Side-chain recognition on the helices of a YbaB/EbfC family protein

A helical surface that mixes methionine, leucine and phenylalanine with charged and polar groups poses a problem of balance. A partner has to cover the nonpolar side chains while compensating for any polar group it takes out of water. The target here, a YbaB/EbfC family nucleoid-associated protein from Nonomuraea, presents such a surface to a 70-residue minibinder of two helices joined by a loop.

Target sequence: MAERERRTGDPELDRLMTEFQANSQEFAGVMAEIGDVVGQAAGADDKIRVRVSASGQLLGLRIDPRAMRLGSQELAETIVELSRRATEDAARRTMELTRPYLETDSR

Starting binder sequence: DREELKEEILEEIEELKKELEELMALLKVAIKQIPGSPTGDEIKDYFSKLEYRMDYVDDLEEILEEYFAQ

Here is the predicted structure of the unmutated complex.
């Protein structure tokens, strides 16, 4: 409301400011939604599953008891690899969520 | 009124820059863990878009400062 009442007297600048403010307000809302992003990865025939936040923080780790047959070293290496894949998944979801609001309509 | 409008817009610009920097920081973690993968290349292209957006915001800030200096 207040933005529409403030004009510069330059039509091109007014249009640019209006587009910037609308896009920025939407982007701020989308940035808040990033907190809900969860990346996931599964391995060892779906017996191990990793979930991470947008920042790569571990949110969950599920290990089927049958995966314990891998031994401690291979199990640890698998979890590290799945954490990388889960972080990759979270990054893709974050990019998809934010991408529309980073491109300016240059009409 | 002009001073109030100027401060409001510049605050919005600062907030957007901060948000873009936060997004870049999040994605930098992912890049370090997945170098050379297809998704890693996608994130690098996305950084170019983020950098372009930062440049656009800087240019807009400059235009507005010149306008309000009149």
């Amino acid at each position: 409301m207040a933005e529409r009442e403030r004009r510069t007297g330059d039509p091109e600048l007014d249009r640019l400011m209006t587009e910037f403010q609308a896009n920025s307000q939407e982007f701020a809302g989308v940035m808040a939604e990033i907190g809900d992003v969860v990346g996931q990865a599964a391995g060892a025939d779906d017996k191990i599953r990793v979930r991470v936040s947008a920042s790569g923080q571990l949110l969950g780790l599920r290990i089927d008891p049958r995966a314990m047959r891998l031994g401690s070293q291979e199990l640890a290496e698998t979890i590290v690899e799945l954490s990388r894949r889960a972080t990759e998944d979270a990054a893709r979801r974050t990019m998809e969520l934010t991408r529309p609001y980073l491109e300016t309509d240059s009409r | 009124d002009r001073e109030e409008l100027k401060e409001e817009i510049l605050e919005e610009i600062e907030e957007l820059k901060k948000e873009l920097e936060e997004l870049m920081a999040l994605l930098k973690v992912a890049i370090k863990q997945i170098p050379g993968s297809p998704t890693g290349d996608e994130i690098k292209d996305y950084f170019s878009k983020l950098e372009y957006r930062m440049d656009y915001v800087d240019d807009l800030e400059e235009i507005l400062e010149e306008y309000f200096a009149q």

Every structure and binding effect described here is predicted by computation, and none is measured. Each variant is made from the best design so far, called the template, and compared with it. Target residues are always identified as such, and all others belong to the binder.

The first variant, p.Leu27Gln/p.Tyr46Pro/p.Tyr67Leu, is predicted to bind far worse. In the template, Leu27 rests on target Met95, Tyr46 lies across target Met95, Arg99 and Leu102, and Tyr67 meets target Thr8 and Leu13, with both tyrosines also forming hydrogen bonds. The variant cannot be placed reliably on the target, so its contacts are unknown. Proline probably disrupts the second helix, although its effect cannot be separated from those of the other replacements.

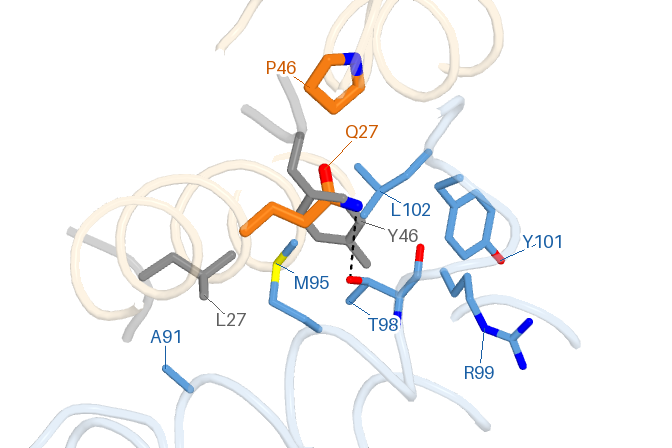
The replacements p.Tyr46Pro/p.Leu27Gln, with old side chains in gray, new ones in orange, and target residues including Met95, Thr98, Arg99 and Leu102 in blue. Each close-up shows one of several predicted models, with close polar atoms joined by dashes; some don't hold up in repeat predictions, and the text doesn't count them.

With p.Asp1Ser/p.Leu27Asn/p.Thr39Ile, the modelled interface deteriorates. Position 1 makes no lasting contact in either form. Asn27 loses the leucine's hold on target Met95, while Ile39 reaches that methionine but gives up a hydrogen bond to target Arg92. A short polar amide may be a poor partner for methionine, though it is only one possible cause.

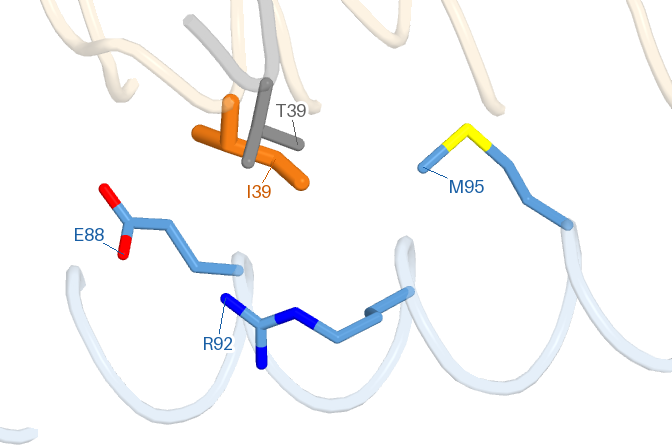
The replacement p.Thr39Ile beside target Glu88, Arg92 and Met95.

Predicted affinity is about the same for p.Glu12Asp/p.Lys49Glu/p.Leu60Ile, and the starting design remains the template. The shorter Asp12 loses a hydrogen bond to target Gln21, position 49 stays at the margin, and Ile60 covers target Leu16 and Phe20 as leucine does. A new salt bridge from Glu8 to target Arg6 may offset the loss.

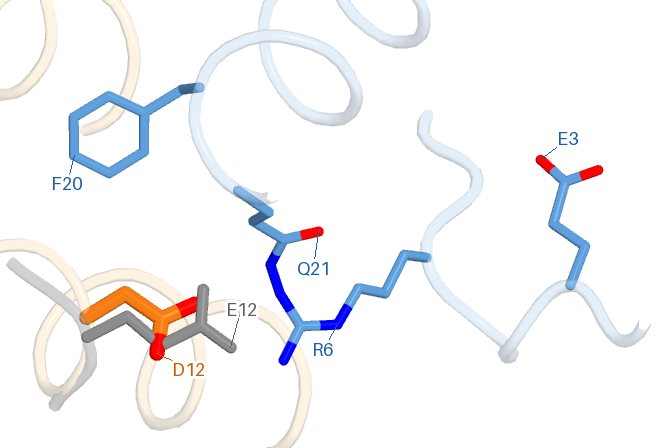
The replacement p.Glu12Asp with target Arg6, Phe20 and Gln21.

The single replacement p.Leu16Tyr comes out ahead in the prediction. Leu16, on the first helix, sits against target Phe20 and Phe27, and tyrosine keeps these partners while adding target Ser24 between them. Val57 also comes to rest on target Phe20. The larger ring appears to fill this aromatic stretch more fully, outweighing hydrogen bonds lost at Thr39 and Tyr46. This variant becomes the template.

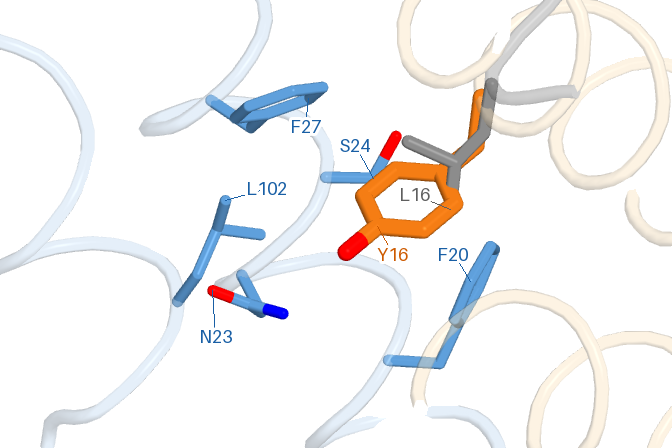
The replacement p.Leu16Tyr among target Phe20, Ser24 and Phe27.

On making p.Tyr46Ile, the modelled interface improves. Isoleucine retains the packing against target Met95, Arg99 and Leu102 but lacks the tyrosine's hydrogen bonds to target Thr98 and the backbone of target Arg99. Elsewhere, Tyr16 gains a hydrogen bond to target Tyr101, and Leu23 reaches target Ile34. A compact nonpolar side chain may let the helices settle more favorably, which would explain why the lost hydrogen bonds are dispensable. Ile46 joins Tyr16 in the template.

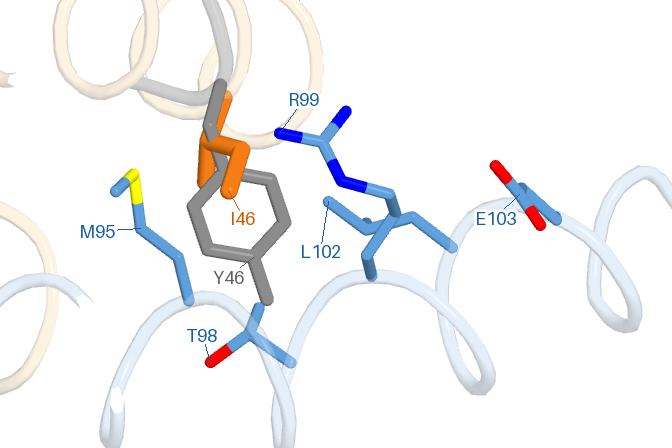
The replacement p.Tyr46Ile with target Met95, Thr98, Arg99 and Leu102.

The variant p.Leu64Val is level with the template in the prediction and is not kept. Leucine lies firmly against target Leu13 and Met17, which the shorter valine only grazes. A new contact between Tyr67 and target Asp10 may compensate.

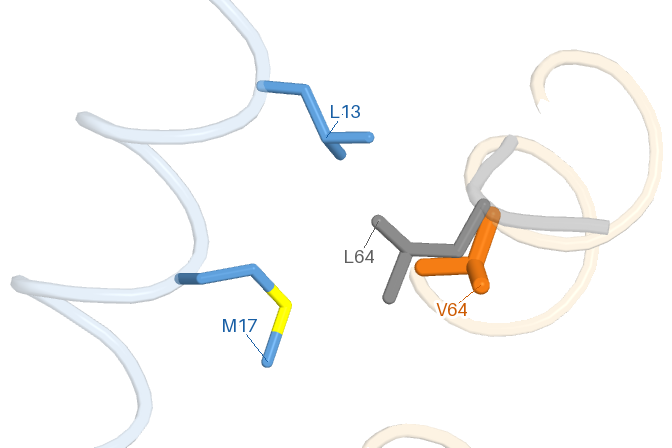
The replacement p.Leu64Val near target Leu13 and Met17.

For p.Glu8Asp/p.Leu20Glu/p.Glu42Arg, predicted affinity is lower. Asp8 loses the salt bridge to target Arg7, and Glu20 puts a charged side chain in place of leucine against target Phe27. Arg42 still touches target Met95 but brings its positive charge close to target Arg99. Both the repulsion and the cost of stripping water from a carboxylate are plausible penalties, and their shares are unknown.

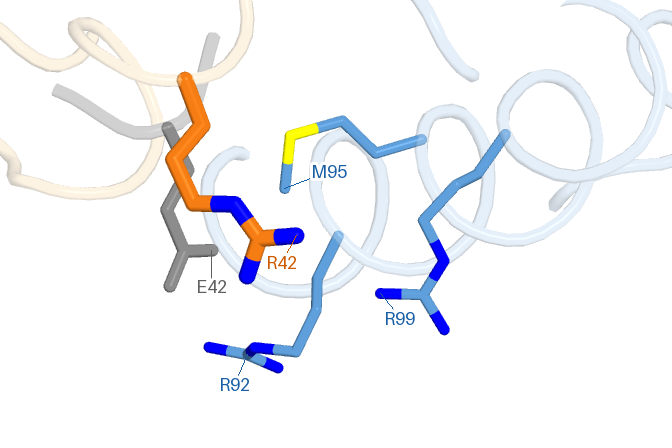
The replacement p.Glu42Arg with target Arg92, Met95 and Arg99.

Alone, p.Leu27Tyr leaves predicted affinity essentially unchanged. In this template the leucine only brushes target Thr94, whereas tyrosine spreads over target Thr94, Met95 and Thr98 and forms a hydrogen bond to the last. However, Leu26 parts from target Ser55 and Ile46 from target Leu102, so gains and losses may cancel. The template keeps its leucine.

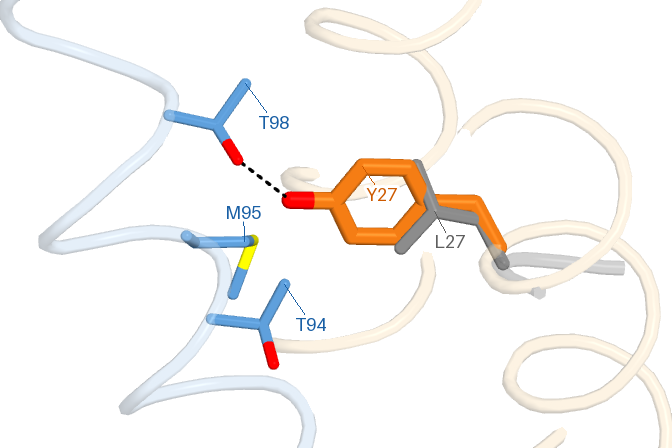
The replacement p.Leu27Tyr beside target Thr94, Met95 and Thr98.

The isomeric exchange p.Ile13Leu is predicted to bind about as well as the template. Either side chain rests on target Phe20, suggesting that the position of the branch matters little here. Ile9 and Val57 lose contact with that ring without evident cost.

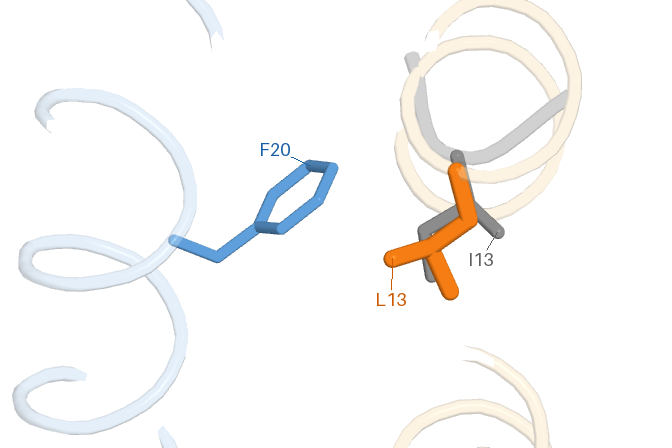
The replacement p.Ile13Leu next to target Phe20.

With p.Glu8Tyr, the prediction hardly moves. The salt bridge to target Arg7 disappears, and the tyrosine makes only glancing contact with target Gln21. That ion pair seems to contribute little, as is common where water competes for the charges.

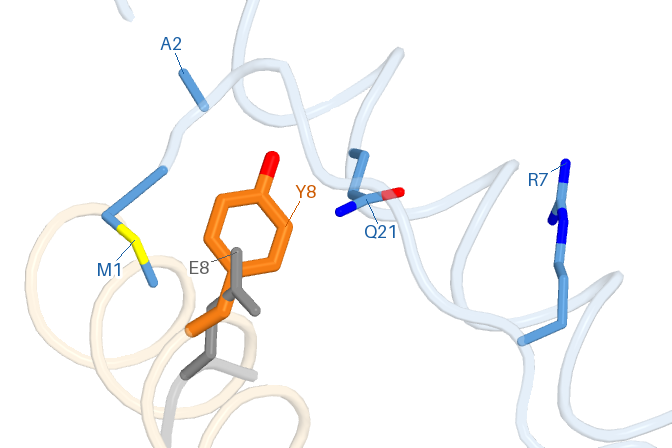
The replacement p.Glu8Tyr with target Arg7 and Gln21.

The variant p.Glu19Leu/p.Leu26Gln/p.Thr39Met comes out neither ahead nor behind in the prediction. Position 19 stays against target Phe27, Ala28 and Met31, and position 26 against the target loop at Ala54 and Ser55. Met39 trades a hydrogen bond to target Glu88 for broader packing that takes in target Ala91, Arg92 and Met95. The wider contact brings no net benefit in this combination.

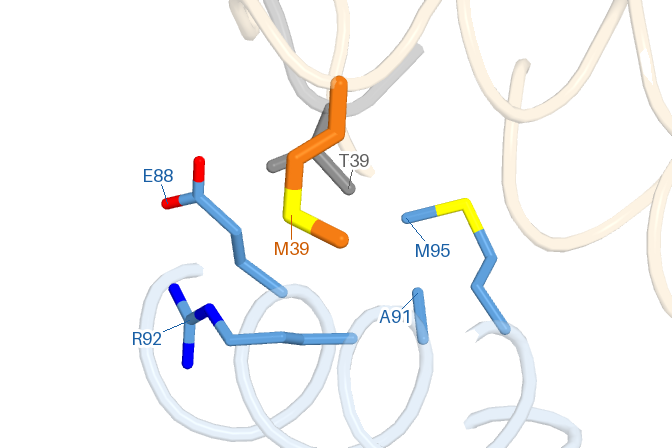
The replacement p.Thr39Met among target Glu88, Ala91, Arg92 and Met95.

In the binder's loop, p.Ile34Pro has no clear effect on predicted affinity. Proline gives up the isoleucine's contact with target Glu88, but neighboring Gln33 shifts from target Thr87 onto that glutamate, perhaps making up the difference.

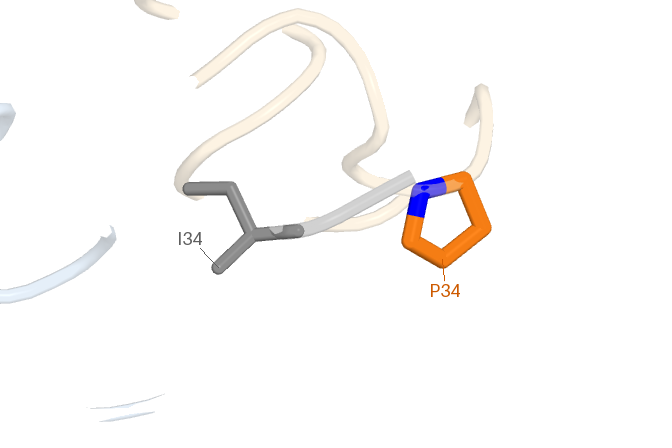
The replacement p.Ile34Pro, with the old binder laid onto the new pose and no target residue near enough to be drawn.

The modelled interface is about equally favorable with p.Glu19Met. Methionine lies on target Phe27, Ala28 and Met31, just as glutamate and leucine do. The methylene groups of glutamate may already supply the packing this position needs, and the template stands.

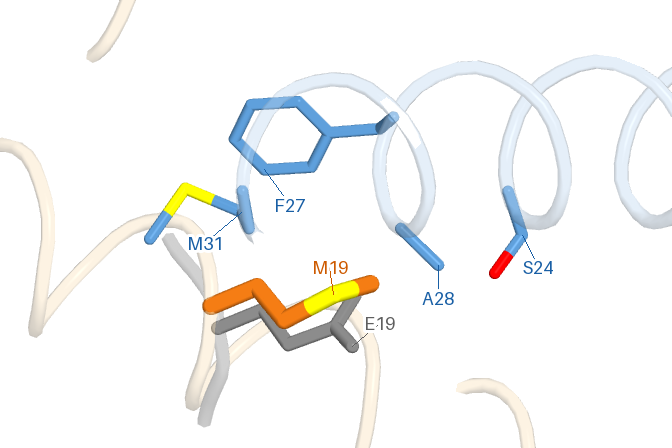
The replacement p.Glu19Met with target Phe27, Ala28 and Met31.

The combination p.Glu8Ile/p.Thr39Val/p.Leu60Gln comes out behind in the prediction. Ile8 loses the salt bridge to target Arg7, and Val39 loses the hydrogen bond to target Glu88 while gaining contact with target Ala91. Gln60 remains on target Phe20 and adds a hydrogen bond to target Arg15. Since p.Glu8Tyr removes the same salt bridge harmlessly, suspicion falls more on the polar amide beside an aromatic ring, or on Val39, but neither is tested alone.

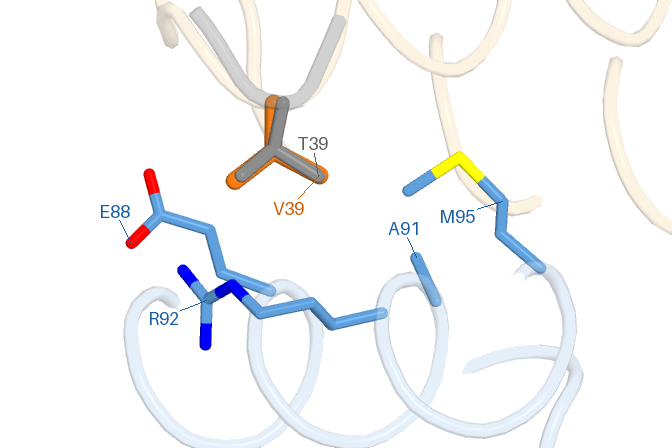
The replacement p.Thr39Val beside target Glu88, Ala91, Arg92 and Met95.

For p.Leu27Tyr/p.Ala30Phe/p.Thr39Leu, predicted affinity is higher. Tyr27 again covers target Thr94, Met95 and Thr98, with a hydrogen bond to the last. Phe30 lies against target Ala91 and Thr94, where alanine scarcely reaches the surface. Leu39 stays on target Glu88, exchanging its hydrogen bond for contact with target Met95. Together they appear to form a continuous nonpolar cover along this target helix. Tyr27 alone is neutral, so the gain seems to need at least one of its companions. All three enter the template.

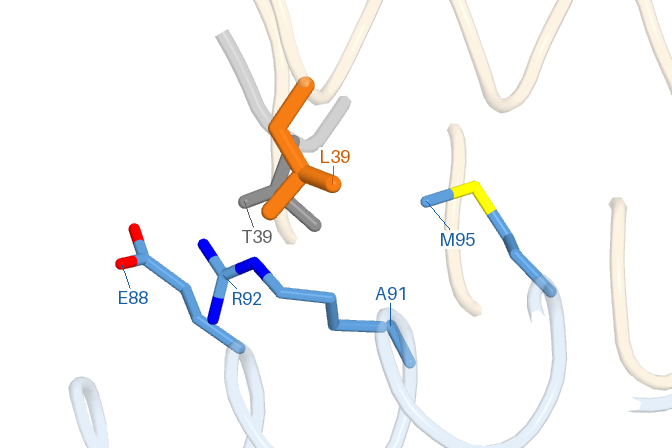
The replacement p.Thr39Leu with target Glu88, Ala91, Arg92 and Met95.

The variant p.Tyr56Glu is predicted to bind much like the template and is not retained. Tyrosine only skims target Leu16, and glutamate comes near the like charge of target Asp105. Water may screen the repulsion at this peripheral position.

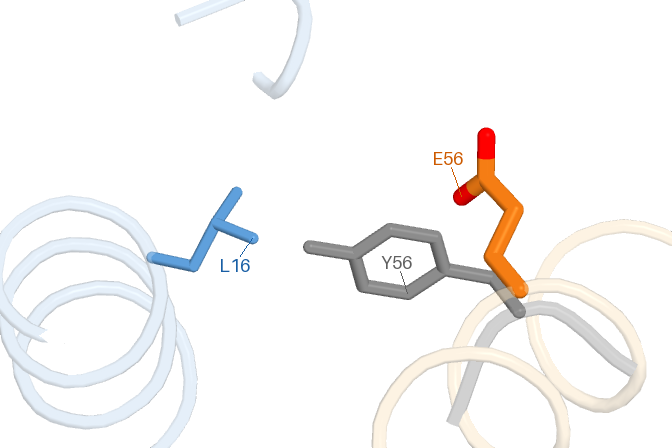
The replacement p.Tyr56Glu near target Leu16.

The best design overall carries p.Leu16Tyr/p.Leu27Tyr/p.Ala30Phe/p.Thr39Leu/p.Tyr46Ile. It is predicted to bind far better than the starting design, and its interface is modelled with confidence.

Final binder sequence: DREELKEEILEEIEEYKKELEELMALYKVFIKQIPGSPLGDEIKDIFSKLEYRMDYVDDLEEILEEYFAQ

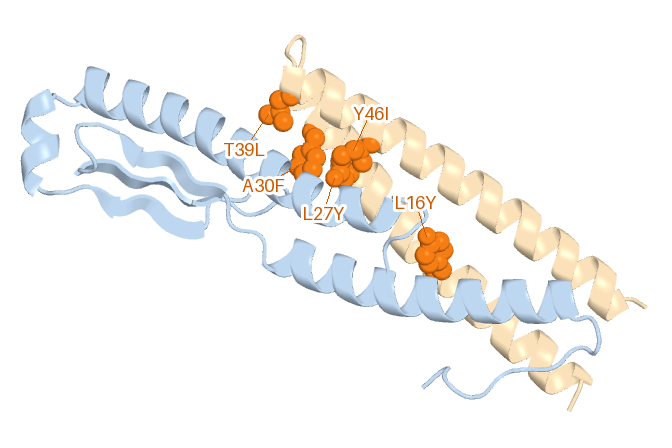
The whole final complex, with the target in pale blue, the binder in pale orange and the side chains that differ from the start as orange spheres.

The predictions favor a binder that covers two largely nonpolar stretches of the target. Around target Phe20 and Phe27, they favor tyrosine at binder position 16, in a setting of aliphatic side chains at 13, 20 and 60. Around target Met95, they favor a compact isoleucine at 46 and, as a group, aromatic rings at 27 and 30 with leucine at 39. Only the gains at 16 and 46 are traced to single replacements. Positions 8, 19, 34, 56 and 64 tolerate the single replacements tried without any predicted benefit.

The features to avoid are inferred from variants with several replacements and are therefore less certain. They are proline within the second helix, polar amides at 27 or 60, a carboxylate at 20 against target Phe27, and a positive charge at 42 beside target Arg99, where the best design keeps a glutamate.